Researcher: How does a small protein grip a surface where oily side chains lie among charged ones, covering the first kind without stranding the second away from water? The target is an RNA polymerase sigma subunit from Lewinellaceae, or possibly one domain of it, and the binder is a 64-residue miniprotein.

The target sequence is: MARNIRERIFETEMLGHYKAVYSFLARMCGNGNDAADLSQETFARAYLKIEHYEPGTNARAWLFRVAHNLFVNDYRKKSRRGETELDERVAYNRRDESHSMSGFSDLRIAGAMERDFSDPIVKAMALLRDDQRAIIIMADLYDFSEKDIAEAMDLNLNTVKSTTRRARIALIKQLSVYAEDTYGIVNTRNLG

The starting binder is: MEGFEKMSPEDQELFLKGVEYYRQGDKTRSYFIFLYLLAKSAIGDEEAEAKTLERLISNYPDLF

Backbone model:
């Protein structure tokens, strides 16, 4: 693929999805700094691997596959202790590989602006299993087909269907628990 | 708790309605409410917000 064609596809089909990718990763991570870093890595990796994308198909689904793989393989493994120092070491080690990403840094800055992650809905999403969280976002916020979800998450179709059902129930349960805790605190604070 | 207090009064009311429908066993209505609130949360994701609001209005117009 010629370099000019690669850059045109990236600019016309990929960059316009930065907000959706950031939103997905923010809901996956539960914080804006990690989401901004992963969004930058998602688009860097998408640019480097753009020859694996079939132009004119579903760029958003392809980007979500890249983002989900990055979350599972890099972020989740490194964050089992909740540390962010490892992200700095990874970013430092990737400087030479990411040299051609000058335009991507603007996306990172825009994606990091003014996010409120204390929202009870965001917190409830963070309490779900990783697969449940991802599938709700893809299926119910972005209307991905079950086939696209299966490919993005490396699941068979029956697993997508069953995980989606369980994820929806789990989210409602988490929100109900949060609401009862919040409601109880508000009602009892005047009693001391 | 801090996140709930930052929600608009209208969104707070929807949130509590969603909890109440869940407790009554109406999981579908509860889920549609929470999806709309999810789409509004954290980021101005206009496509997701519009889709979830349309679904909520179409299925439960008396909430509005």
């Amino acid at each position: 693929m010629a370099r000019n064609i690669r850059e045109r596809i990236f600019e016309t089909e990929m960059l316009g999805h930065y907000k959706a990718v950031y939103s997905f990763l923010a809901r996956m991570c539960g914080n804006g700094n990690d989401a901004a870093d992963l969004s930058q890595e998602t688009f860097a990796r998408a640019y480097l691997k753009i020859e694996h994308y079939e132009p004119g198909t579903n760029a958003r689904a392809w980007l979500f596959r890249v983002a989900h793989n990055l979350f599972v393989n890099d972020y989740r493994k490194k964050s089992r202790r909740g540390e962010t120092e490892l992200d700095e070491r990874v970013a430092y080690n990737r400087r030479d590989e990411s040299h051609s990403m000058s335009g991507f840094s603007d996306l990172r800055i825009a994606g990091a602006m003014e996010r409120d992650f204390s929202d009870p809905i965001v917190k409830a999403m963070a309490l779900l299993r990783d697969d449940q969280r991802a599938i709700i976002i893809m299926a119910d916020l972005y209307d991905f087909s079950e086939k696209d979800i299966a490919e993005a998450m490396d699941l068979n179709l029956n697993t997508v269907k069953s995980t989606t059902r369980r994820a929806r129930i789990a989210l409602i349960k988490q929100l109900s628990v949060y609401a009862e805790d919040t409601y109880g605190i508000v009602n009892t604070r005047n009693l001391g | 708790m801090e996140g709930f207090e930052k929600m608009s009064p209208e969104d707070q009311e929807l949130f509590l309605k969603g909890v109440e429908y869940y407790r009554q066993g109406d999981k579908t209505r509860s889920y549609f409410i929470f999806l709309y609130l999810l789409a509004k949360s954290a980021i101005g994701d206009e496509e997701a917000e519009a889709k979830t609001l349309e679904r909520l209005i179409s299925n439960y117009p008396d909430l509005f």

Modeller: Every structure and binding effect here is computed, not measured. Binder helix 1 lies against the target stretch from I172 to E180, helix 2 reaches target I121, D140 and L141, and helix 3 makes polar contacts around target D143. Each step modifies the running best, initially this starting design.

Researcher: What comes of Y to K at position 31 with A to V at position 42?

Modeller: The pair is predicted to bind much more weakly. Binder Y31 hydrogen-bonds to target D140 and rests against R168 and I172, while binder A42 touches target F117. The variant has no reliable placement. Lysine may be unwelcome beside target R168, but either replacement could be responsible.

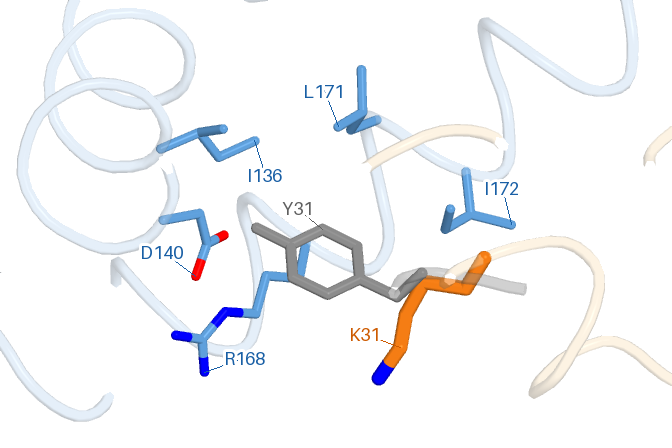
Y to K at position 31, with the old side chain gray, the new one orange, and target residues including D140, R168 and I172 blue. Dashes in these pictures mark polar contacts in a single prediction; some don't hold up in repeat predictions, and the text doesn't count them.

Researcher: And A to K at position 39, A to L at position 42 and E to F at position 47?

Modeller: Together they give a design predicted to bind more weakly. Binder A39 grazes target R27 and L141, binder A42 meets target F117, and binder E47 just reaches target R60. The new arrangement is uncertain, so crowding at the alanine sites is only a guess.

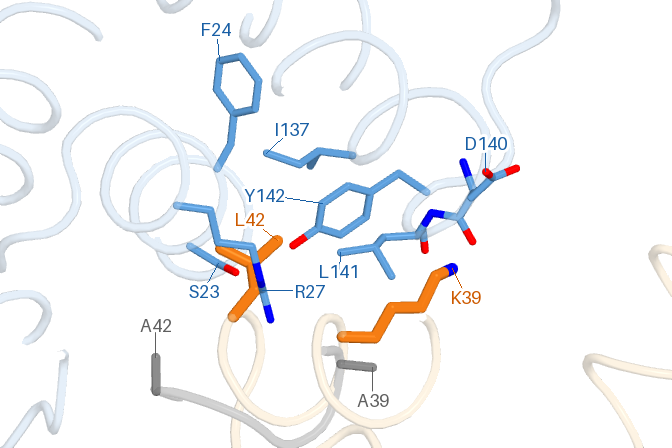
A to L at position 42 and A to K at position 39, overlaid on the earlier pose near target S23, R27 and L141.

Researcher: What about E to L at position 47 alone?

Modeller: It is predicted to bind more weakly. The glutamate's faint contact with target R60 disappears, leucine finds no lasting partner, and binder L38 stops packing against target R27. A loose charge attraction may be lost, though such slight contact explains little.

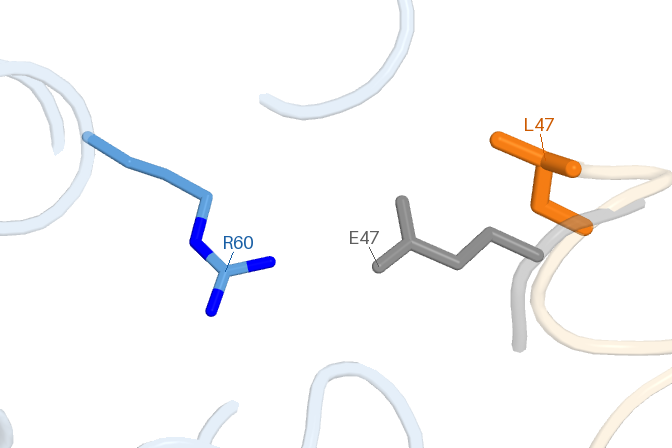
E to L at position 47, with target R60.

Researcher: Suppose A to T at position 39 accompanies E to F at position 47.

Modeller: That design is expected to bind far more weakly. The original residues only brush target R27, L141 and R60, and the variant cannot be placed with confidence, so the contacts leave this large drop unexplained.

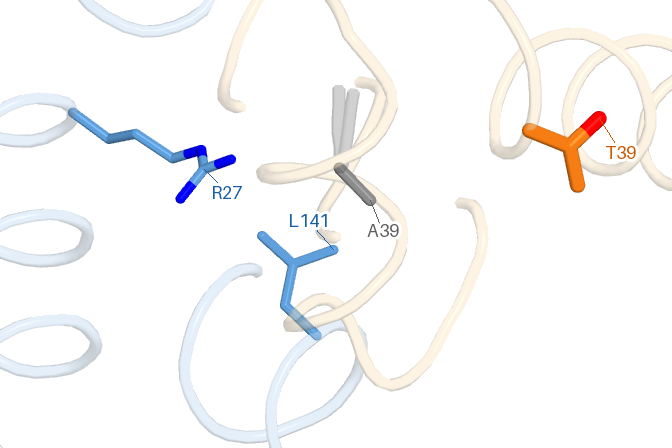
A to T at position 39, superimposed on the earlier pose beside target R27 and L141.

Researcher: How do F to V at position 4 and L to Q at position 35 fare?

Modeller: Predicted binding is much weaker. Binder F4 lies against target T182, and binder L35 against target D140 and L141. The new contacts are unknown, but shrinking one side chain and making the other polar plausibly costs hydrophobic packing.

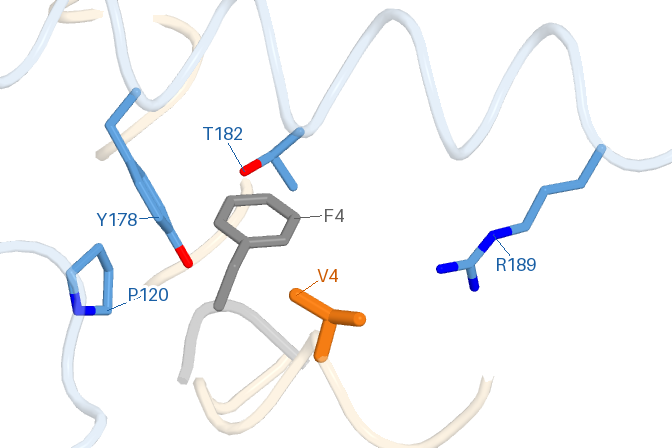
F to V at position 4, overlaid on the earlier pose near target P120, Y178 and T182.

Researcher: What follows from F to K at position 15 and G to A at position 44?

Modeller: The variant is predicted to bind far more weakly. Binder F15 sits among target P120, I121, L175, Y178 and A179, whereas binder G44 merely skims target K19. No dependable pose emerges. Burying a charge in that oily pocket looks costly, although this step does not isolate it.

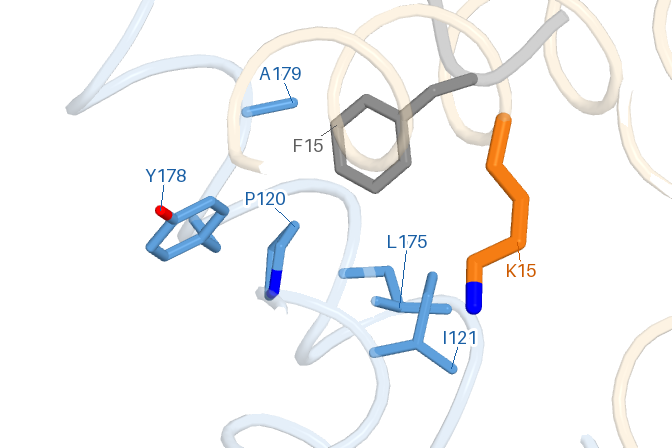
F to K at position 15, set on the earlier pose among target P120, I121, L175, Y178 and A179.

Researcher: And T to D at position 52?

Modeller: This single replacement leaves a design computed to bind much more weakly. Binder T52 lies just within reach of target D140 and L141. The variant's placement is unresolved, but aspartate would plausibly repel target D140. Even a marginal contact can matter when its charge changes.

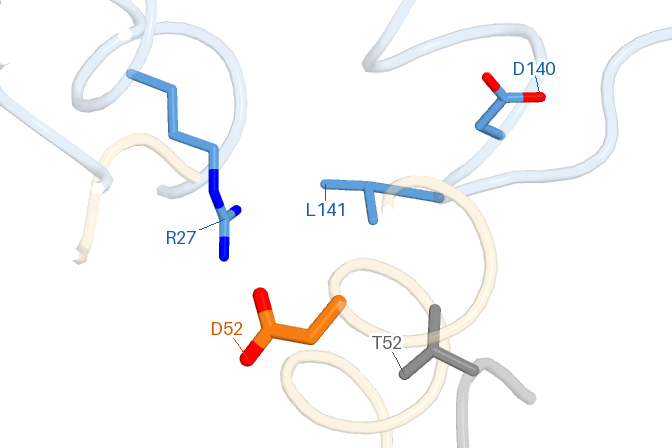
T to D at position 52, overlaid on the earlier pose with target R27, D140 and L141.

Researcher: What about K to N at position 6 plus E to Q at position 47?

Modeller: The prediction is that it binds more weakly. Binder K6 forms a salt bridge with target D116, and binder E47 lies near target R60. Neutral amides would give up both charge attractions, though there is no trustworthy pose to confirm that reading.

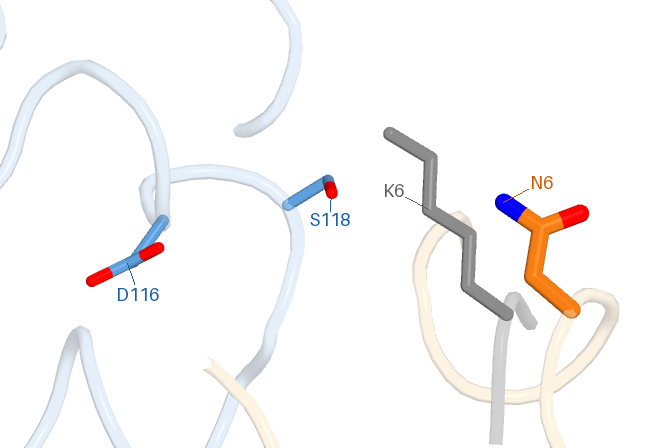
K to N at position 6, near target D116 and S118.

Researcher: Take F to M at position 34, A to D at position 39 and G to R at position 44.

Modeller: This combination is predicted to bind far more weakly, so the start remains the running best. Binder F34 covers target I172 and L175, while the other two positions make only glancing contacts. With the new geometry uncertain, losing the ring and adding the charges are all suspects.

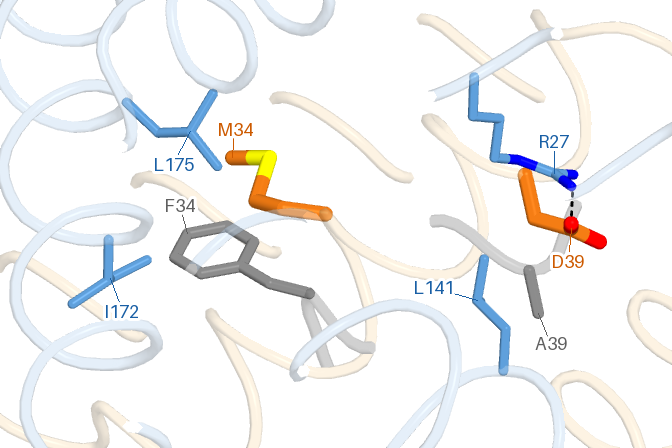
F to M at position 34 and A to D at position 39, with target R27, L141, I172 and L175.

Researcher: What of V to A at position 19, R to K at position 23 and I to G at position 43?

Modeller: This design is predicted to bind more tightly and becomes the running best. Binder A19 keeps valine's contact with target S176 but loses A179. At binder position 23, the salt bridge to target E180 fades to a light touch, and glycine gives up isoleucine's packing against target Y22, S23 and A26. Meanwhile binder A48 gains contact with target Y142. The local losses do not explain the improvement; perhaps glycine lets the loop settle differently.

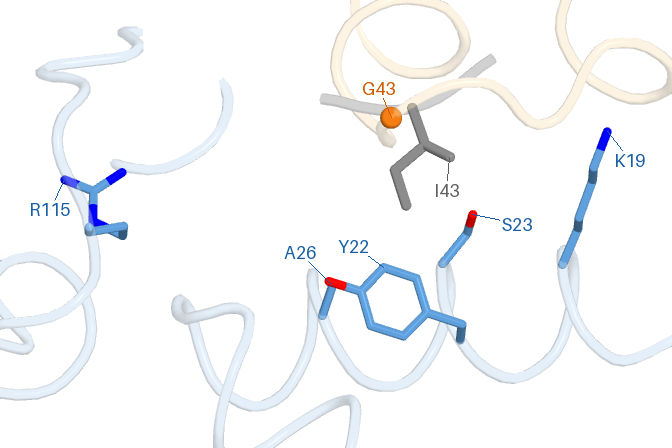
I to G at position 43, beside target Y22, S23 and A26.

Researcher: How about E to A at position 2, L to Q at position 37 and D to E at position 45?

Modeller: Much weaker binding is predicted. Binder position 2 stays peripheral, and Q37 still meets target I121, now offering it a polar side chain. Binder E45 loses aspartate's hydrogen bond and packing with target Y142. The binder also shifts, separating its L38 from target R27 and breaking its R55 salt bridge with target D143.

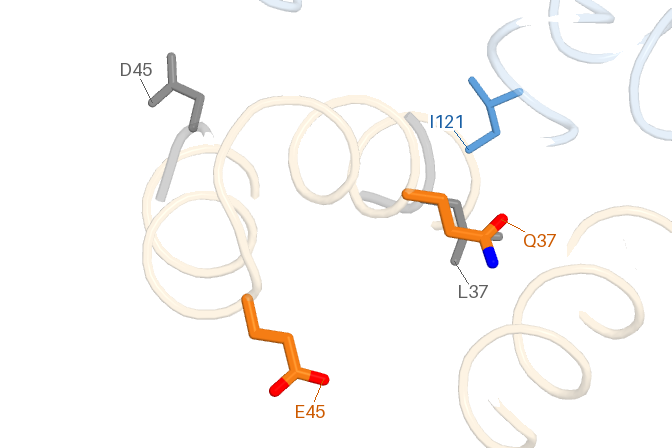
D to E at position 45 and L to Q at position 37, with the old binder overlaid on the new pose and target I121 shown.

Researcher: Now F to Y at position 15, A to Y at position 39 and R to Y at position 55?

Modeller: With these tyrosines, the design is expected to bind far more weakly. They add a hydroxyl to the ring in the oily pocket, put bulk near target R27 and L141, and remove the charge that pairs with target D143. Any could hurt, and no convincing pose distinguishes them.

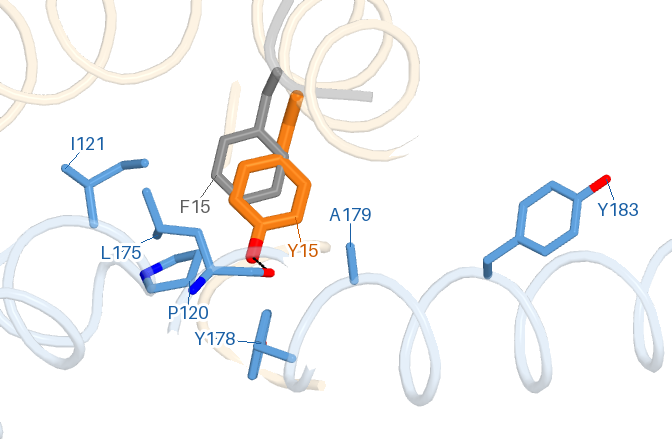
F to Y at position 15, among target P120, I121, L175, Y178, A179 and Y183.

Researcher: What does A to V at position 48 do?

Modeller: The result is predicted to bind more tightly, and V48 is carried forward. Both alanine and valine touch target L141 and Y142, so the extra methyl groups probably fill that hydrophobic patch better. Elsewhere, binder F4 gains contact with target T182 and binder K51 leaves the like-charged target R60, although binder L38 and D45 lose some packing.

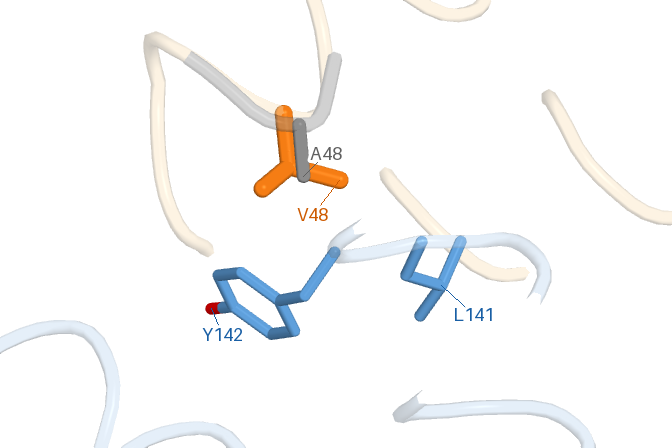
A to V at position 48, against target L141 and Y142.

Researcher: And G to Q at position 3, A to V at position 19 and K to D at position 51?

Modeller: That variant is computed to bind much more weakly. Binder Q3 packs against target S118 and P120, which glycine only grazes, and binder V19 trades target S176 for A179. Binder D51 loses lysine's salt bridge to target D143 and its hydrogen bond to the target L141 backbone. Charge reversal beside an acidic patch is a plausible cause, though not an isolated one.

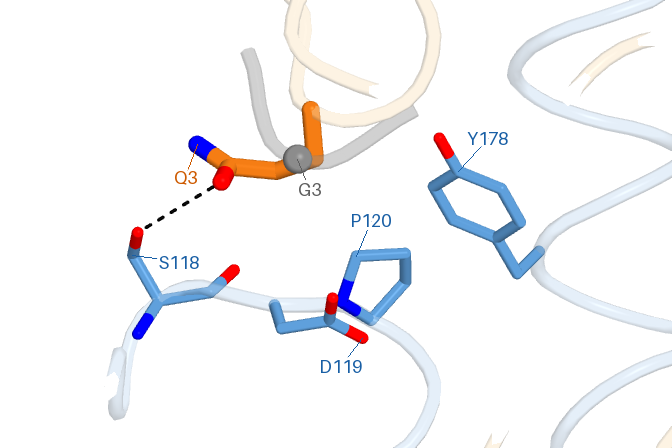
G to Q at position 3, near target S118, D119, P120 and Y178.

Researcher: What happens with E to Y at position 5 and L to Y at position 35?

Modeller: The design is predicted to bind far more weakly. Binder Y5 reaches target I185, where glutamate has no steady partner. Binder Y35 gains a hydrogen bond to target D140 but loses leucine's contact with L141, and helix 1 loses packing against target K173, L175 and S176. The new contacts seem to come at the expense of the wider fit.

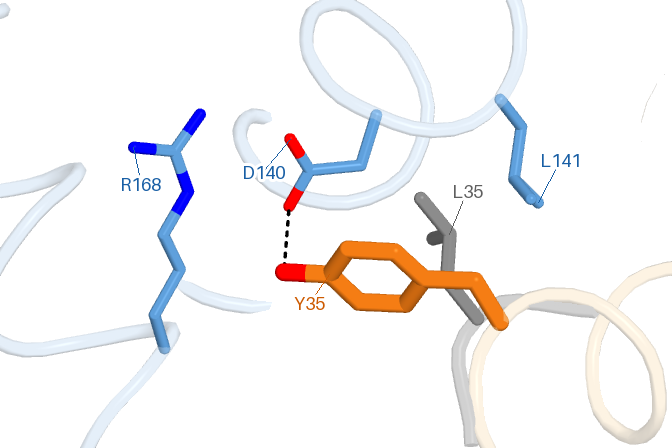
L to Y at position 35, with target D140, L141 and R168.

Researcher: Consider M to Y at position 7 with E to A at position 20.

Modeller: Tighter binding is predicted, and both replacements join the running best. Where methionine touches target P120, tyrosine hydrogen-bonds to D119 and packs against it and I121. A ring tipped with a hydroxyl seems suited to that mixed patch. Binder A20 meets target N187 and T188, whereas glutamate holds no contact, so either replacement may contribute.

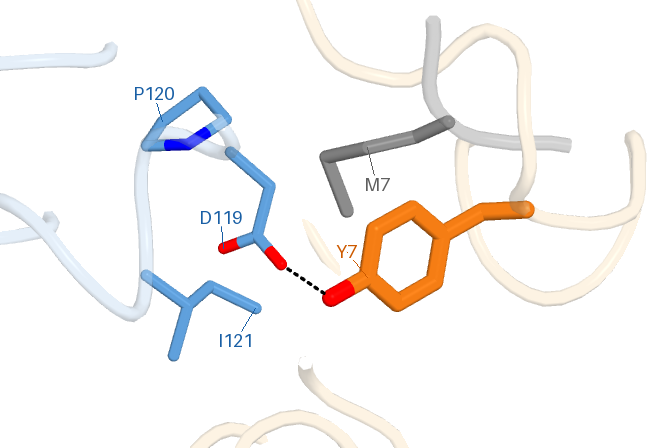
M to Y at position 7, beside target D119, P120 and I121.

Researcher: What about F to V at position 34, A to L at position 39 and A to K at position 42?

Modeller: These yield a design predicted to bind much more weakly. Binder V34 retains target I172 and L175 and adds L171. Binder L39 touches target L141 but loses alanine's backbone hydrogen bond to target R27, and binder K42 abandons target D116 and F117. Binder A19 and A20 lose contacts too, suggesting a disturbance beyond the replaced sites.

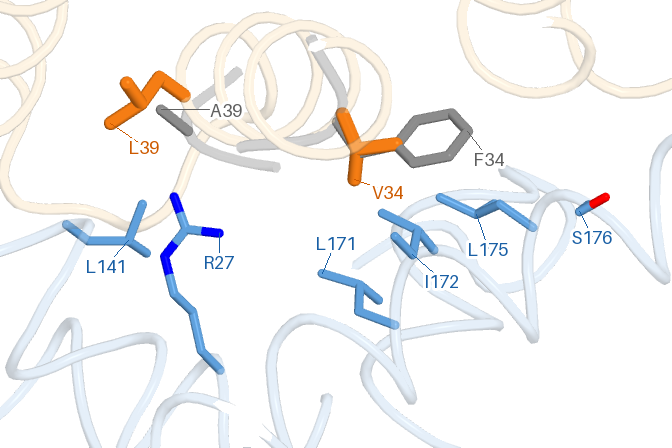
F to V at position 34 and A to L at position 39, with target R27, L141, L171, I172 and L175.

Researcher: And F to K at position 15 by itself?

Modeller: It is predicted to bind far more weakly. In the running best, the ring contacts target L175, Y178, A179 and Y183; lysine keeps only Y178. The binder shifts, and although helix 1 picks up other contacts, its M1, E2 and F4 lose some. This replacement alone suffices for the loss, probably because a flexible, charged chain fills the hydrophobic pocket poorly.

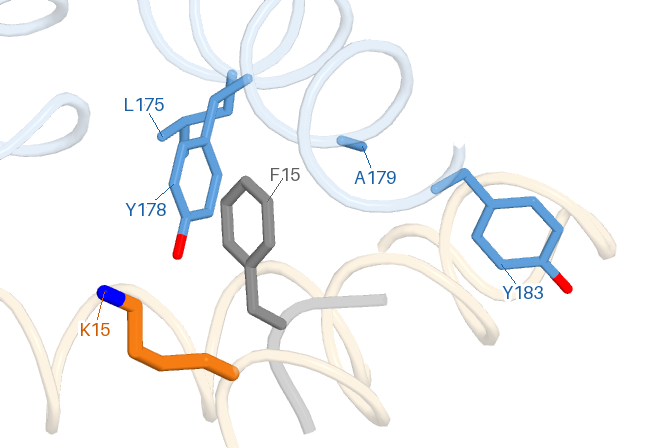
F to K at position 15, among target L175, Y178, A179 and Y183.

Researcher: Which design is best overall?

Modeller: The one carrying Y7, A19, A20, K23, G43 and V48. It is predicted to bind much more tightly than the start, with a confidently modelled interface.

Its sequence is: MEGFEKYSPEDQELFLKGAAYYKQGDKTRSYFIFLYLLAKSAGGDEEVEAKTLERLISNYPDLF

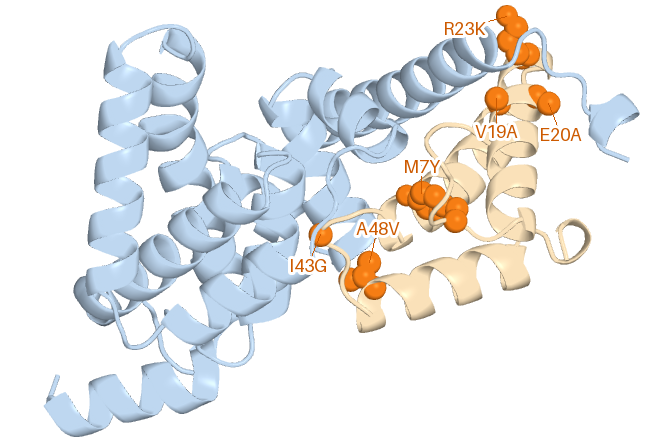
The whole final complex, with the target pale blue, the binder pale orange, and side chains that differ from the start as orange spheres.

Researcher: What does this target want from a binder?

Modeller: The predictions favor a hydrophobic center. Single replacements support binder F15 in the pocket around target L175 and Y178, and binder V48 against target L141 and Y142. Contacts and combined replacements suggest keeping aromatic Y31 and F34 on the binder near target I172, and leucines at binder positions 35, 37 and 38 across target I121 and L141.

Around that center, they favor matched polar partners: binder K6, K23, K51 and R55 facing target acids, and hydrogen bonds from binder Y7, Y31 and D45 to target D119, D140 and Y142, respectively. Small residues appear to suit binder positions 19, 20, 39, 42 and 43, though none is changed alone.

The clearest things to avoid in the binder are lysine at position 15, aspartate at 52 and leucine in place of E47. More tentatively, the predictions disfavor reversing the charge at 51, or putting glutamine or tyrosine in place of the leucine at 35.